Student: The target is the transcriptional coactivator p15 (PC4) C-terminal domain-containing protein from an unclassified Bosea, with this sequence: MSAPVLILSQWAKNQREVVRVALEEFNGKPIVNIRTWYRPEGGDDLRPGKSGIAMSVQHLPALAAAINGALGVATERGDIVEQERADG

The starting antibody Fv, numbered sequentially along each chain, is: VH: EVQLQQSGPELVKPGASVKISCKASGYNFLNYDMHWVKQSHGKSLEWVGYTMPAIPYAGYNQKFKSKATLTLDNSSRTAYMELRSLTSEDSAVYYCVRTLDQYYLYLFAYWGQGTTLTVSS VL: DIKMTQSPSSMYASLGERVTITCKASQGLYSLLSWFQQKPGKSPKTLIYRASTLLDGVPSRFSGSGSGQDYSLTISSLEYEDMGIYYCLQHRQEPLTFGAGTKLELK

Predicted structure:
């Protein structure tokens, strides 16, 4: 029995694509799907793109640790540019 | 300070269309999604849909997909909701609502002051 | 669609009283629920997101709790300014759906 898709976050990657992080179910097993989505030309709804990765939620602790590590290194190196400011 | 300034009240006849605006200031308009909410009879709240300024996309509550068109003008930092084929059931107060952060699609944080629409024969 | 059942529909309470308002969802929400306050003649104001996290500037007398299908908003000690209508909103899935509201009035 499939569980409904639970969209946790979504943000623009570029002018045509968003990155979506969702919890889904595949063959009765919970998965995380990290994937680009796009709006087809002439279409109304977003569709899943080819770029992405899906895996058992059992891998989430390892993935989270790896992402936090990468964030730490990128931050220390100054590679992340802050864009939060008031926009008049 | 985040501010959402909506256009003024509208009195329109059945069958017409109306375009309600929501001018944003005090933040980077491209980074945050904008939602629209309908309040009928001073109480009943319904989610209409949302727009993403960084990508030309609008998501809709299916109930409103044939009634509403949600658009943006990024150069003027303004969100729009057009309602068409108006009937008395469209009489309501309509709110724009900005999300809390850049990443979570559905967290409402900042509400416009509301625009009252009256459809009268 | 996820149905939100909010209770009570209205209530009276005295200053200083502990007030609890509930929302029950037709499906589990994984704490993806927000609470709003609307004072007469004003737009809604967000109080709580993700079931229990207060938005900045919201008085600490407000708190949220719950899990699964059952969620509550509590005002620990009612103040005069807390009069109005309170709404829950599930943001687990589209369409986003609100509770019908709870009107809170002073005795």
């Amino acid at each position: 029995m499939s569980a409904p898709v639970l969209i946790l976050s979504q943000w623009a990657k570029n002018q045509r694509e968003v990155v979506r992080v969702a919890l889904e179910e595949f063959n009765g097993k919970p998965i995380v799907n990290i994937r680009t989505w796009y709006r087809p030309e002439g279409g109304d709804d977003l569709r899943p793109g080819k770029s992405g990765i899906a895996m058992s939620v059992q891998h989430l602790p390892a993935l989270a640790a790896a992402i936090n590590g990468a964030l730490g290194v990128a931050t220390e190196r100054g590679d992340i540019v802050e864009q939060e400011r008031a926009d008049g | 300070e985040v501010q959402l300034q909506q256009s003024g009240p509208e009195l329109v006849k059945p069958g017409a269309s109306v375009k309600i605006s929501c001018k944003a200031s005090g933040y980077n308009f491209l980074n945050y999604d904008m939602h629209w909410v309908k309040q009928s009879h001073g109480k009943s709240l319904e989610w209409v849909g949302y727009t993403m300024p960084a990508i030309p996309y609008a998501g809709y509550n299916q109930k409103f997909k044939s009634k509403a068109t949600l658009t943006l003008d990024n150069s003027s930092r303004t969100a729009y909701m057009e309602l068409r084929s108006l009937t008395s059931e469209d009489s309501a107060v309509y709110y724009c609502v900005r999300t809390l952060d850049q990443y979570y699609l559905y967290l409402f944080a900042y509400w416009g002051q509301g625009t009252t629409l009256t459809v009268s024969s | 669609d996820i149905k939100m059942t909010q209770s009570p529909s209205s209530m009276y309470a005295s200053l200083g009283e502990r007030v609890t308002i509930t929302c029950k969802a037709s499906q589990g929400l994984y704490s993806l629920l927000s609470w709003f306050q609307q004072k007469p003649g004003k737009s809604p104001k967000t109080l709580i997101y993700r079931a229990s996290t207060l938005l900045d500037g919201v008085p600490s007398r407000f708190s949220g709790s719950g899990s699964g299908q059952d969620y509550s908003l509590t005002i620990s000690s009612l103040e005069y300014e807390d009069m109005g209508i309170y709404y829950c909103l599930q943001h687990r899935q589209e369409p986003l759906t609100f509770g019908a509201g709870t009107k809170l009035e002073l005795k």

Tutor: Every structure and every shift in binding here is predicted, not measured.

Student: Would Y to R at VH position 32, with Y to F at VH position 106, be a predicted gain or loss?

Tutor: Neither one, so the starting design remains the parent. In CDR-H1, VH Y32 hydrogen bonds to the target's E84, while arginine finds no lasting partner despite its complementary charge. In CDR-H3, VH Y106 only grazes the target's I7, and phenylalanine has no stable contact.

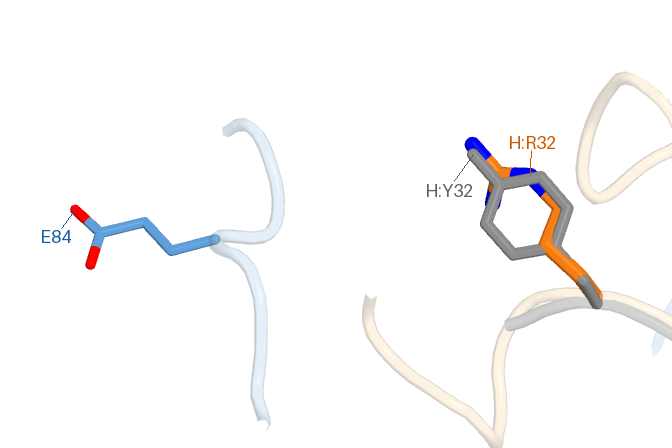
Y to R at VH position 32 near the target's E84, with the old side chain gray, the new one orange and target residues blue. The close-ups each come from a single predicted structure, whose polar contacts are dashed; the text goes by what most predictions agree on, which may be fewer bonds.

Student: With P to Q at VH position 56 and L to I at VH position 105, is binding predicted to be tighter than the parent's?

Tutor: Yes, tighter, and both changes carry forward. VH position 56, in CDR-H2, keeps its backbone hydrogen bond to the target's R39. In CDR-H3, isoleucine rests against the target's Q10, which leucine only brushed, although VH I55 loses the target's E17. Closer packing may help, but the credit belongs to the pair.

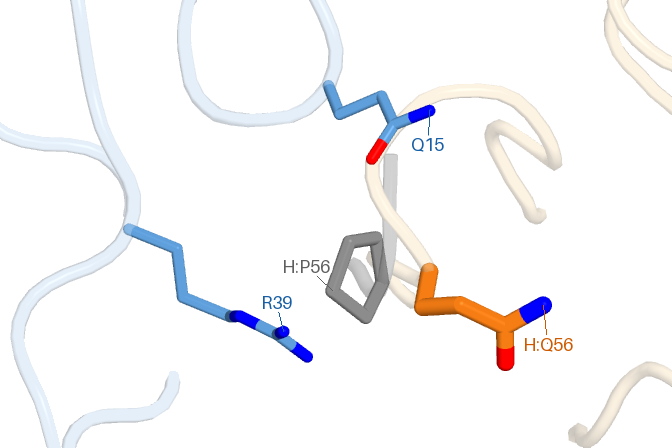
P to Q at VH position 56, with the target's Q15 and R39.

Student: Is the antibody expected to bind better with Y to D at VL position 30?

Tutor: Yes, better, and this becomes the parent. The CDR-L1 tyrosine lies against the target's L6, whereas aspartate just skims S2 and L6. Meanwhile VL R92, in CDR-L3, gains a hydrogen bond to the backbone of the target's V5. Perhaps the small acidic residue helps that arginine settle.

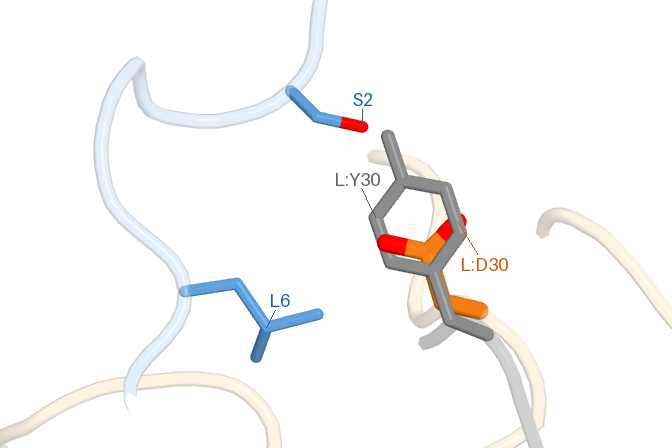
Y to D at VL position 30, with the target's S2 and L6.

Student: Would L to M at VH position 100, with Y to H at VH position 106, be a computed gain or loss?

Tutor: A gain, and both are kept. Neither new CDR-H3 residue holds a target contact, and the faint touch on the target's I7 disappears, so the effect is probably indirect. VH Y32 now hydrogen bonds to the target's E84, and VH Y50 to its Q10. VH Q102 replaces VH Y103 against the target's W11, while VH Y103 loses its backbone bond to the target's Q10 and VH Y104 leaves S9.

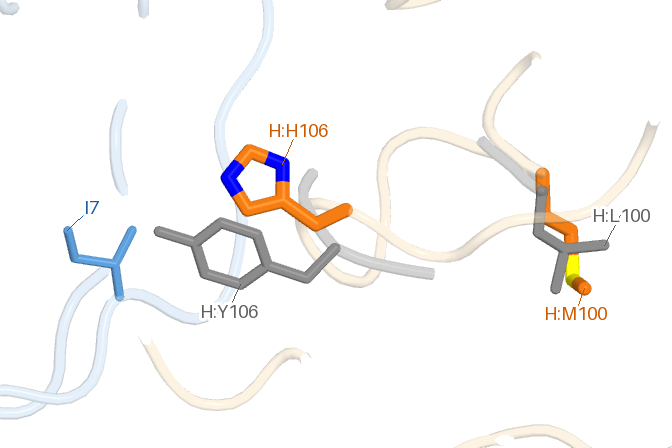
L to M at VH position 100 and Y to H at VH position 106, with the target's I7.

Student: Does I to L at VH position 105, with R to Q at VL position 92, give tighter predicted binding?

Tutor: No, less tight, so the parent stays. VH I105 nestles against I7, L8 and Q10 on a target strand and bonds backbone to backbone with L8. Leucine preserves all but the L8 packing. The shorter, neutral VL Q92 still meets the target's L6 but loses the bond to V5. Either loss could matter.

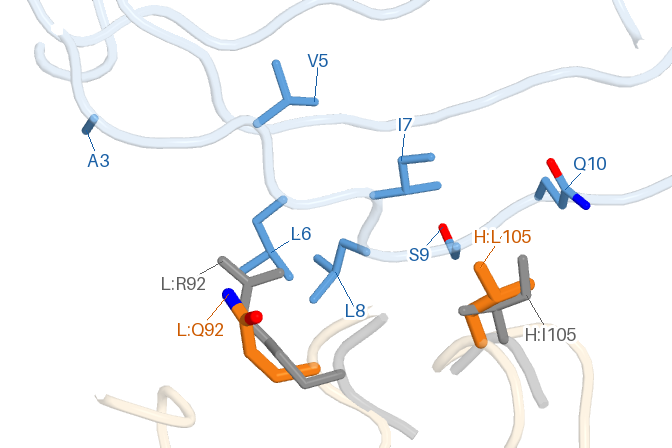
I to L at VH position 105 and R to Q at VL position 92, with the target's A3 and V5 through Q10.

Student: Is predicted binding better with N to P at VH position 28 and M to Y at VH position 52?

Tutor: No, far worse. In CDR-H1, proline trades a hydrogen bond to the target's Q83 backbone for contact with E84. In CDR-H2, methionine fits against the target's Q10, W11 and V18. Tyrosine gives up Q10 but reaches A12 and bonds to its backbone. The bond from VH Y32 to the target's E84 also goes. A stiffer loop or a bulky ring may disturb the fit.

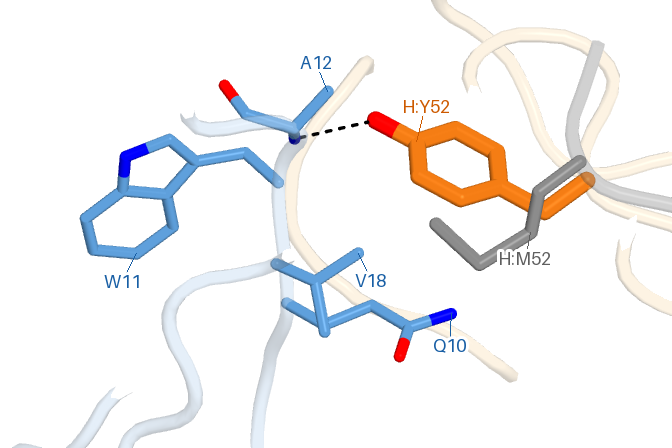
M to Y at VH position 52, with the target's Q10, W11, A12 and V18.

Student: Would Y to R at VH position 32, with I to E at VH position 55, be a modelled gain or loss?

Tutor: A large loss. In the parent, VH Y32 engages the target's E84, and VH I55 in CDR-H2 leans on its Q15, R16 and V18. The variant cannot be placed reliably, so its contacts are unknown. The arginine was tolerated in the first step, on a different parent, which casts suspicion on the glutamate without proving it.

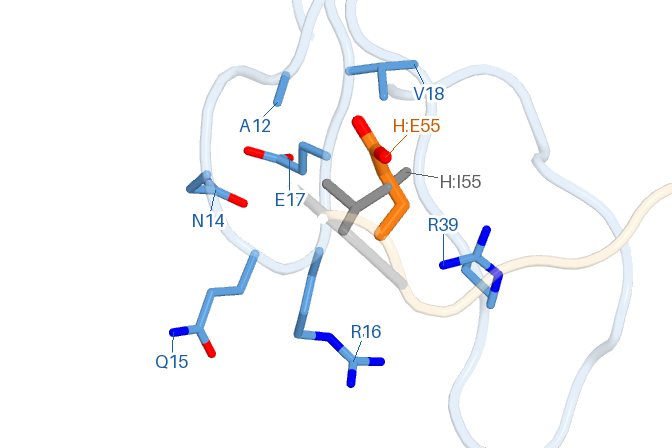
I to E at VH position 55, with the target's A12, N14 through V18, and R39.

Student: With Y to F at VH position 32 and Y to N at VH position 57, is binding expected to tighten?

Tutor: No, it weakens. Phenylalanine lacks the hydroxyl that bonds to the target's E84, and the contact lapses. VH Y57, in CDR-H2, spans the target's R39, D45 and L46, but asparagine reaches only L46. VH Y50 also loses the target's Q10, and VH M52 its W11. The smaller side chain plausibly covers too little, though the changes are not separated.

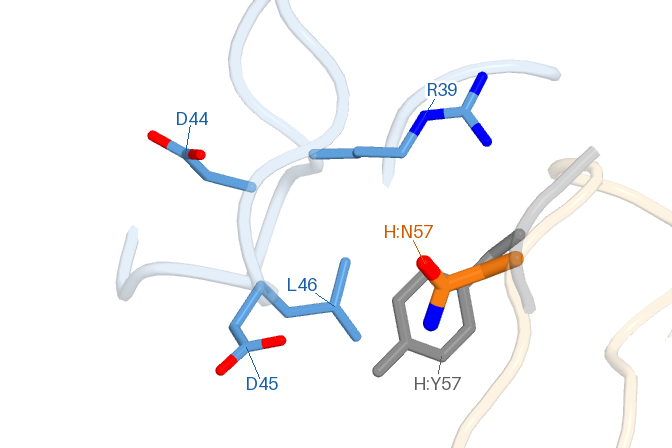
Y to N at VH position 57, with the target's R39, D44, D45 and L46.

Student: Is the antibody predicted to bind better with D to R at VL position 30?

Tutor: No, far worse. In this parent, aspartate sits against the target's L6, which arginine scarcely reaches. CDR-H3 shifts too: VH I105 loses its packing and backbone bond with the target's L8, while VH Y103 returns to the target's Q10 and W11. Since aspartate also beats tyrosine, this position seems to prefer something small or acidic.

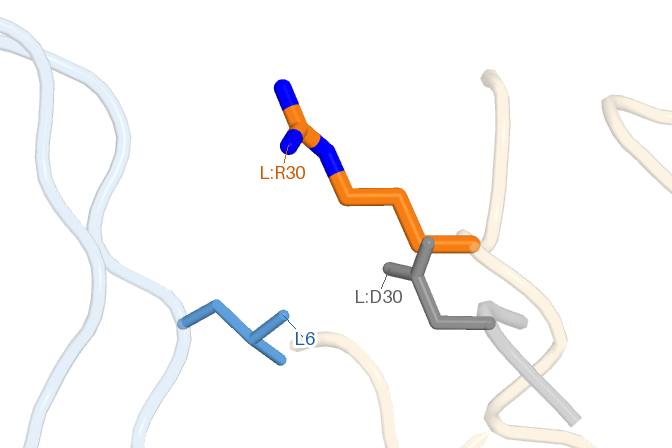
D to R at VL position 30, with the target's L6.

Student: Would M to N at VH position 52, with Y to F at VH position 103, be a predicted gain or loss?

Tutor: A large loss. Short, polar asparagine keeps only a trace of contact with the target's V18, abandoning Q10 and W11. VH Y103 merely grazes the target's L8 and S9, whereas phenylalanine meets W11 and bonds to the Q10 backbone. However, VH Y104 and I105 stop packing against the target's L8. Losing methionine's nonpolar reach is one plausible cause.

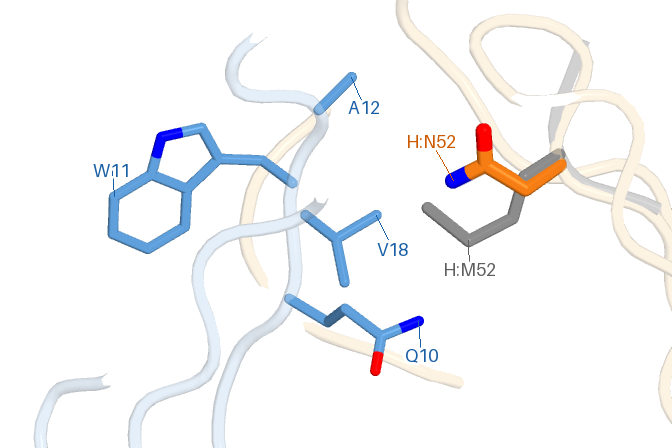
M to N at VH position 52, with the target's Q10, W11, A12 and V18.

Student: Does the variant with I to P at VH position 105 bind more tightly in the predictions?

Tutor: No, less tightly. Proline retains the target's Q10 but loses I7 and L8, including the backbone bond. It has no amide hydrogen to donate and restricts the backbone, which probably makes it a poor partner for a strand. VH Y50 and M52 also lose the target's Q10.

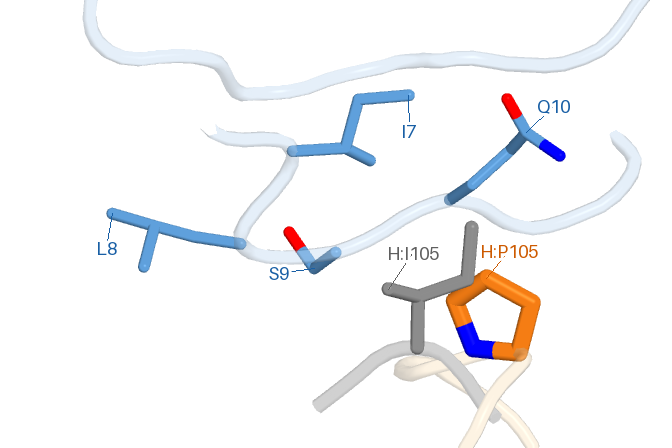
I to P at VH position 105, with the target's I7 through Q10.

Student: Is computed binding better with I to L at VH position 105 alone?

Tutor: No, about the same, and isoleucine stays. Leucine packs less against the target's L8 but keeps the backbone bond, along with I7 and Q10. Either branched nonpolar residue seems to serve. That points to R to Q at VL position 92 as the likely cause of the earlier loss, and hints that glutamine at VH position 56 contributed to the second step's gain.

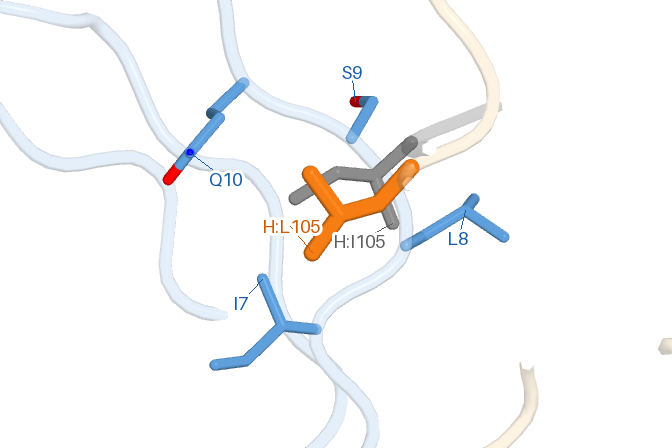
I to L at VH position 105, with the target's I7 through Q10.

Student: Would I to E at VH position 55, by itself, be a predicted gain or loss?

Tutor: A large loss, again with no trustworthy placement, so this change suffices without the arginine at VH position 32. Isoleucine offers a nonpolar surface to the target's Q15, R16 and V18. Burying a charge there is probably costly, especially near the target's acidic E17.

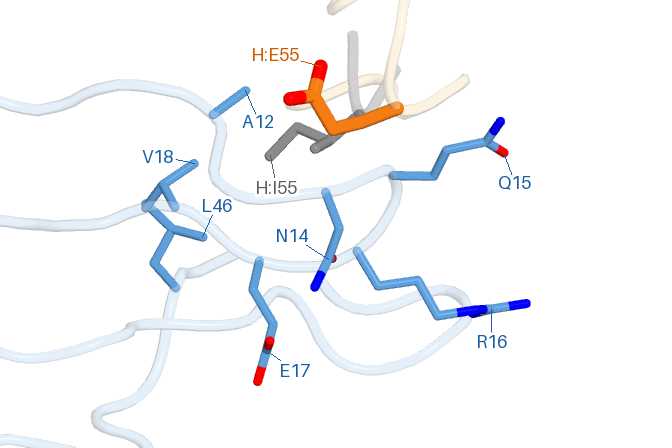
I to E at VH position 55, with the target's A12, N14 through V18, and L46.

Student: With Y to T at VH position 57 and Y to E at VH position 103, is modelled binding tighter?

Tutor: No, much less tight. Threonine bonds to the target's D44 backbone but surrenders the ring's coverage of R39, D45 and L46. Glutamate, like the tyrosine it replaces, only skims the target's L8 and S9. VH Y32 and Y50 also lose their hydrogen bonds. Lost coverage, added charge or both could be responsible.

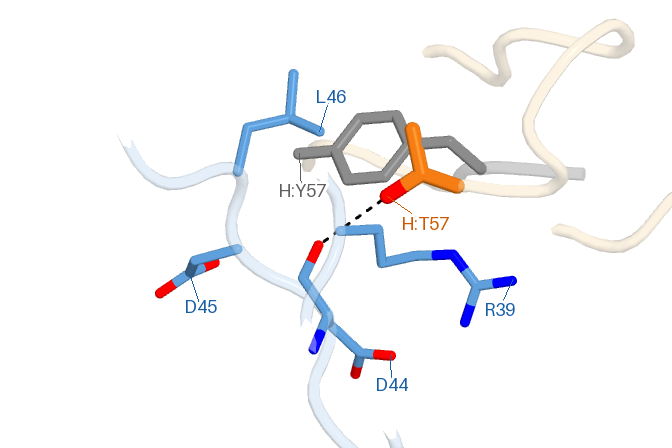
Y to T at VH position 57, with the target's R39, D44, D45 and L46.

Student: Is binding expected to be better with Y to W at VH position 104?

Tutor: No, about the same, so the parent stands. The larger CDR-H3 ring has less contact with the target's L8. VH Y27 gains a backbone bond to the target's A86, while VH Y32 loses its bond to the target's E84 and VH Q102 leaves W11. These shifts may offset one another.

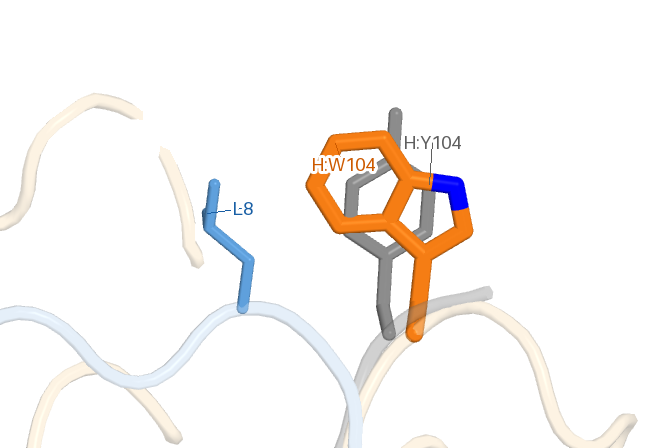
Y to W at VH position 104, with the target's L8.

Student: Which design is best overall, and what does this target want?

Tutor: The design from the fourth step, carrying VH Q56, M100, I105 and H106 with VL D30: VH: EVQLQQSGPELVKPGASVKISCKASGYNFLNYDMHWVKQSHGKSLEWVGYTMPAIQYAGYNQKFKSKATLTLDNSSRTAYMELRSLTSEDSAVYYCVRTMDQYYIHLFAYWGQGTTLTVSS VL: DIKMTQSPSSMYASLGERVTITCKASQGLDSLLSWFQQKPGKSPKTLIYRASTLLDGVPSRFSGSGSGQDYSLTISSLEYEDMGIYYCLQHRQEPLTFGAGTKLELK

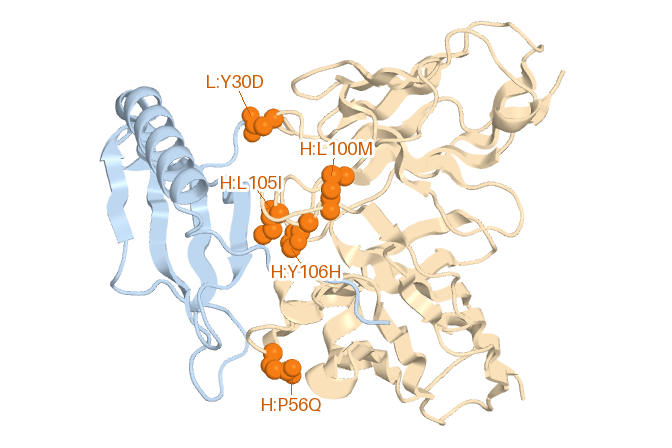
The whole final complex, with the target pale blue, the binder pale orange and side chains that differ from the start as orange spheres.

Tutor: It is predicted to bind far better than the start, though its modelled interface is only moderately certain.

Along the target's V5 to Q10, the predictions favor isoleucine or leucine at VH position 105, aspartate at VL position 30 and probably arginine at VL position 92. Around the target's W11 and V18, they favor nonpolar side chains: isoleucine at VH position 55 and, judging only from paired changes, methionine at VH position 52. With the same caveat, they favor tyrosine at VH position 57 over the target's R39, D45 and L46. VH Y32's bond to the target's E84 seems more dispensable, and the salt bridges from VH K65 and R77 to its D44 and D87 are untested.

The predictions argue against glutamate at VH position 55, arginine at VL position 30 and proline at VH position 105, and more tentatively against shrinking the side chains at VH positions 52 and 57.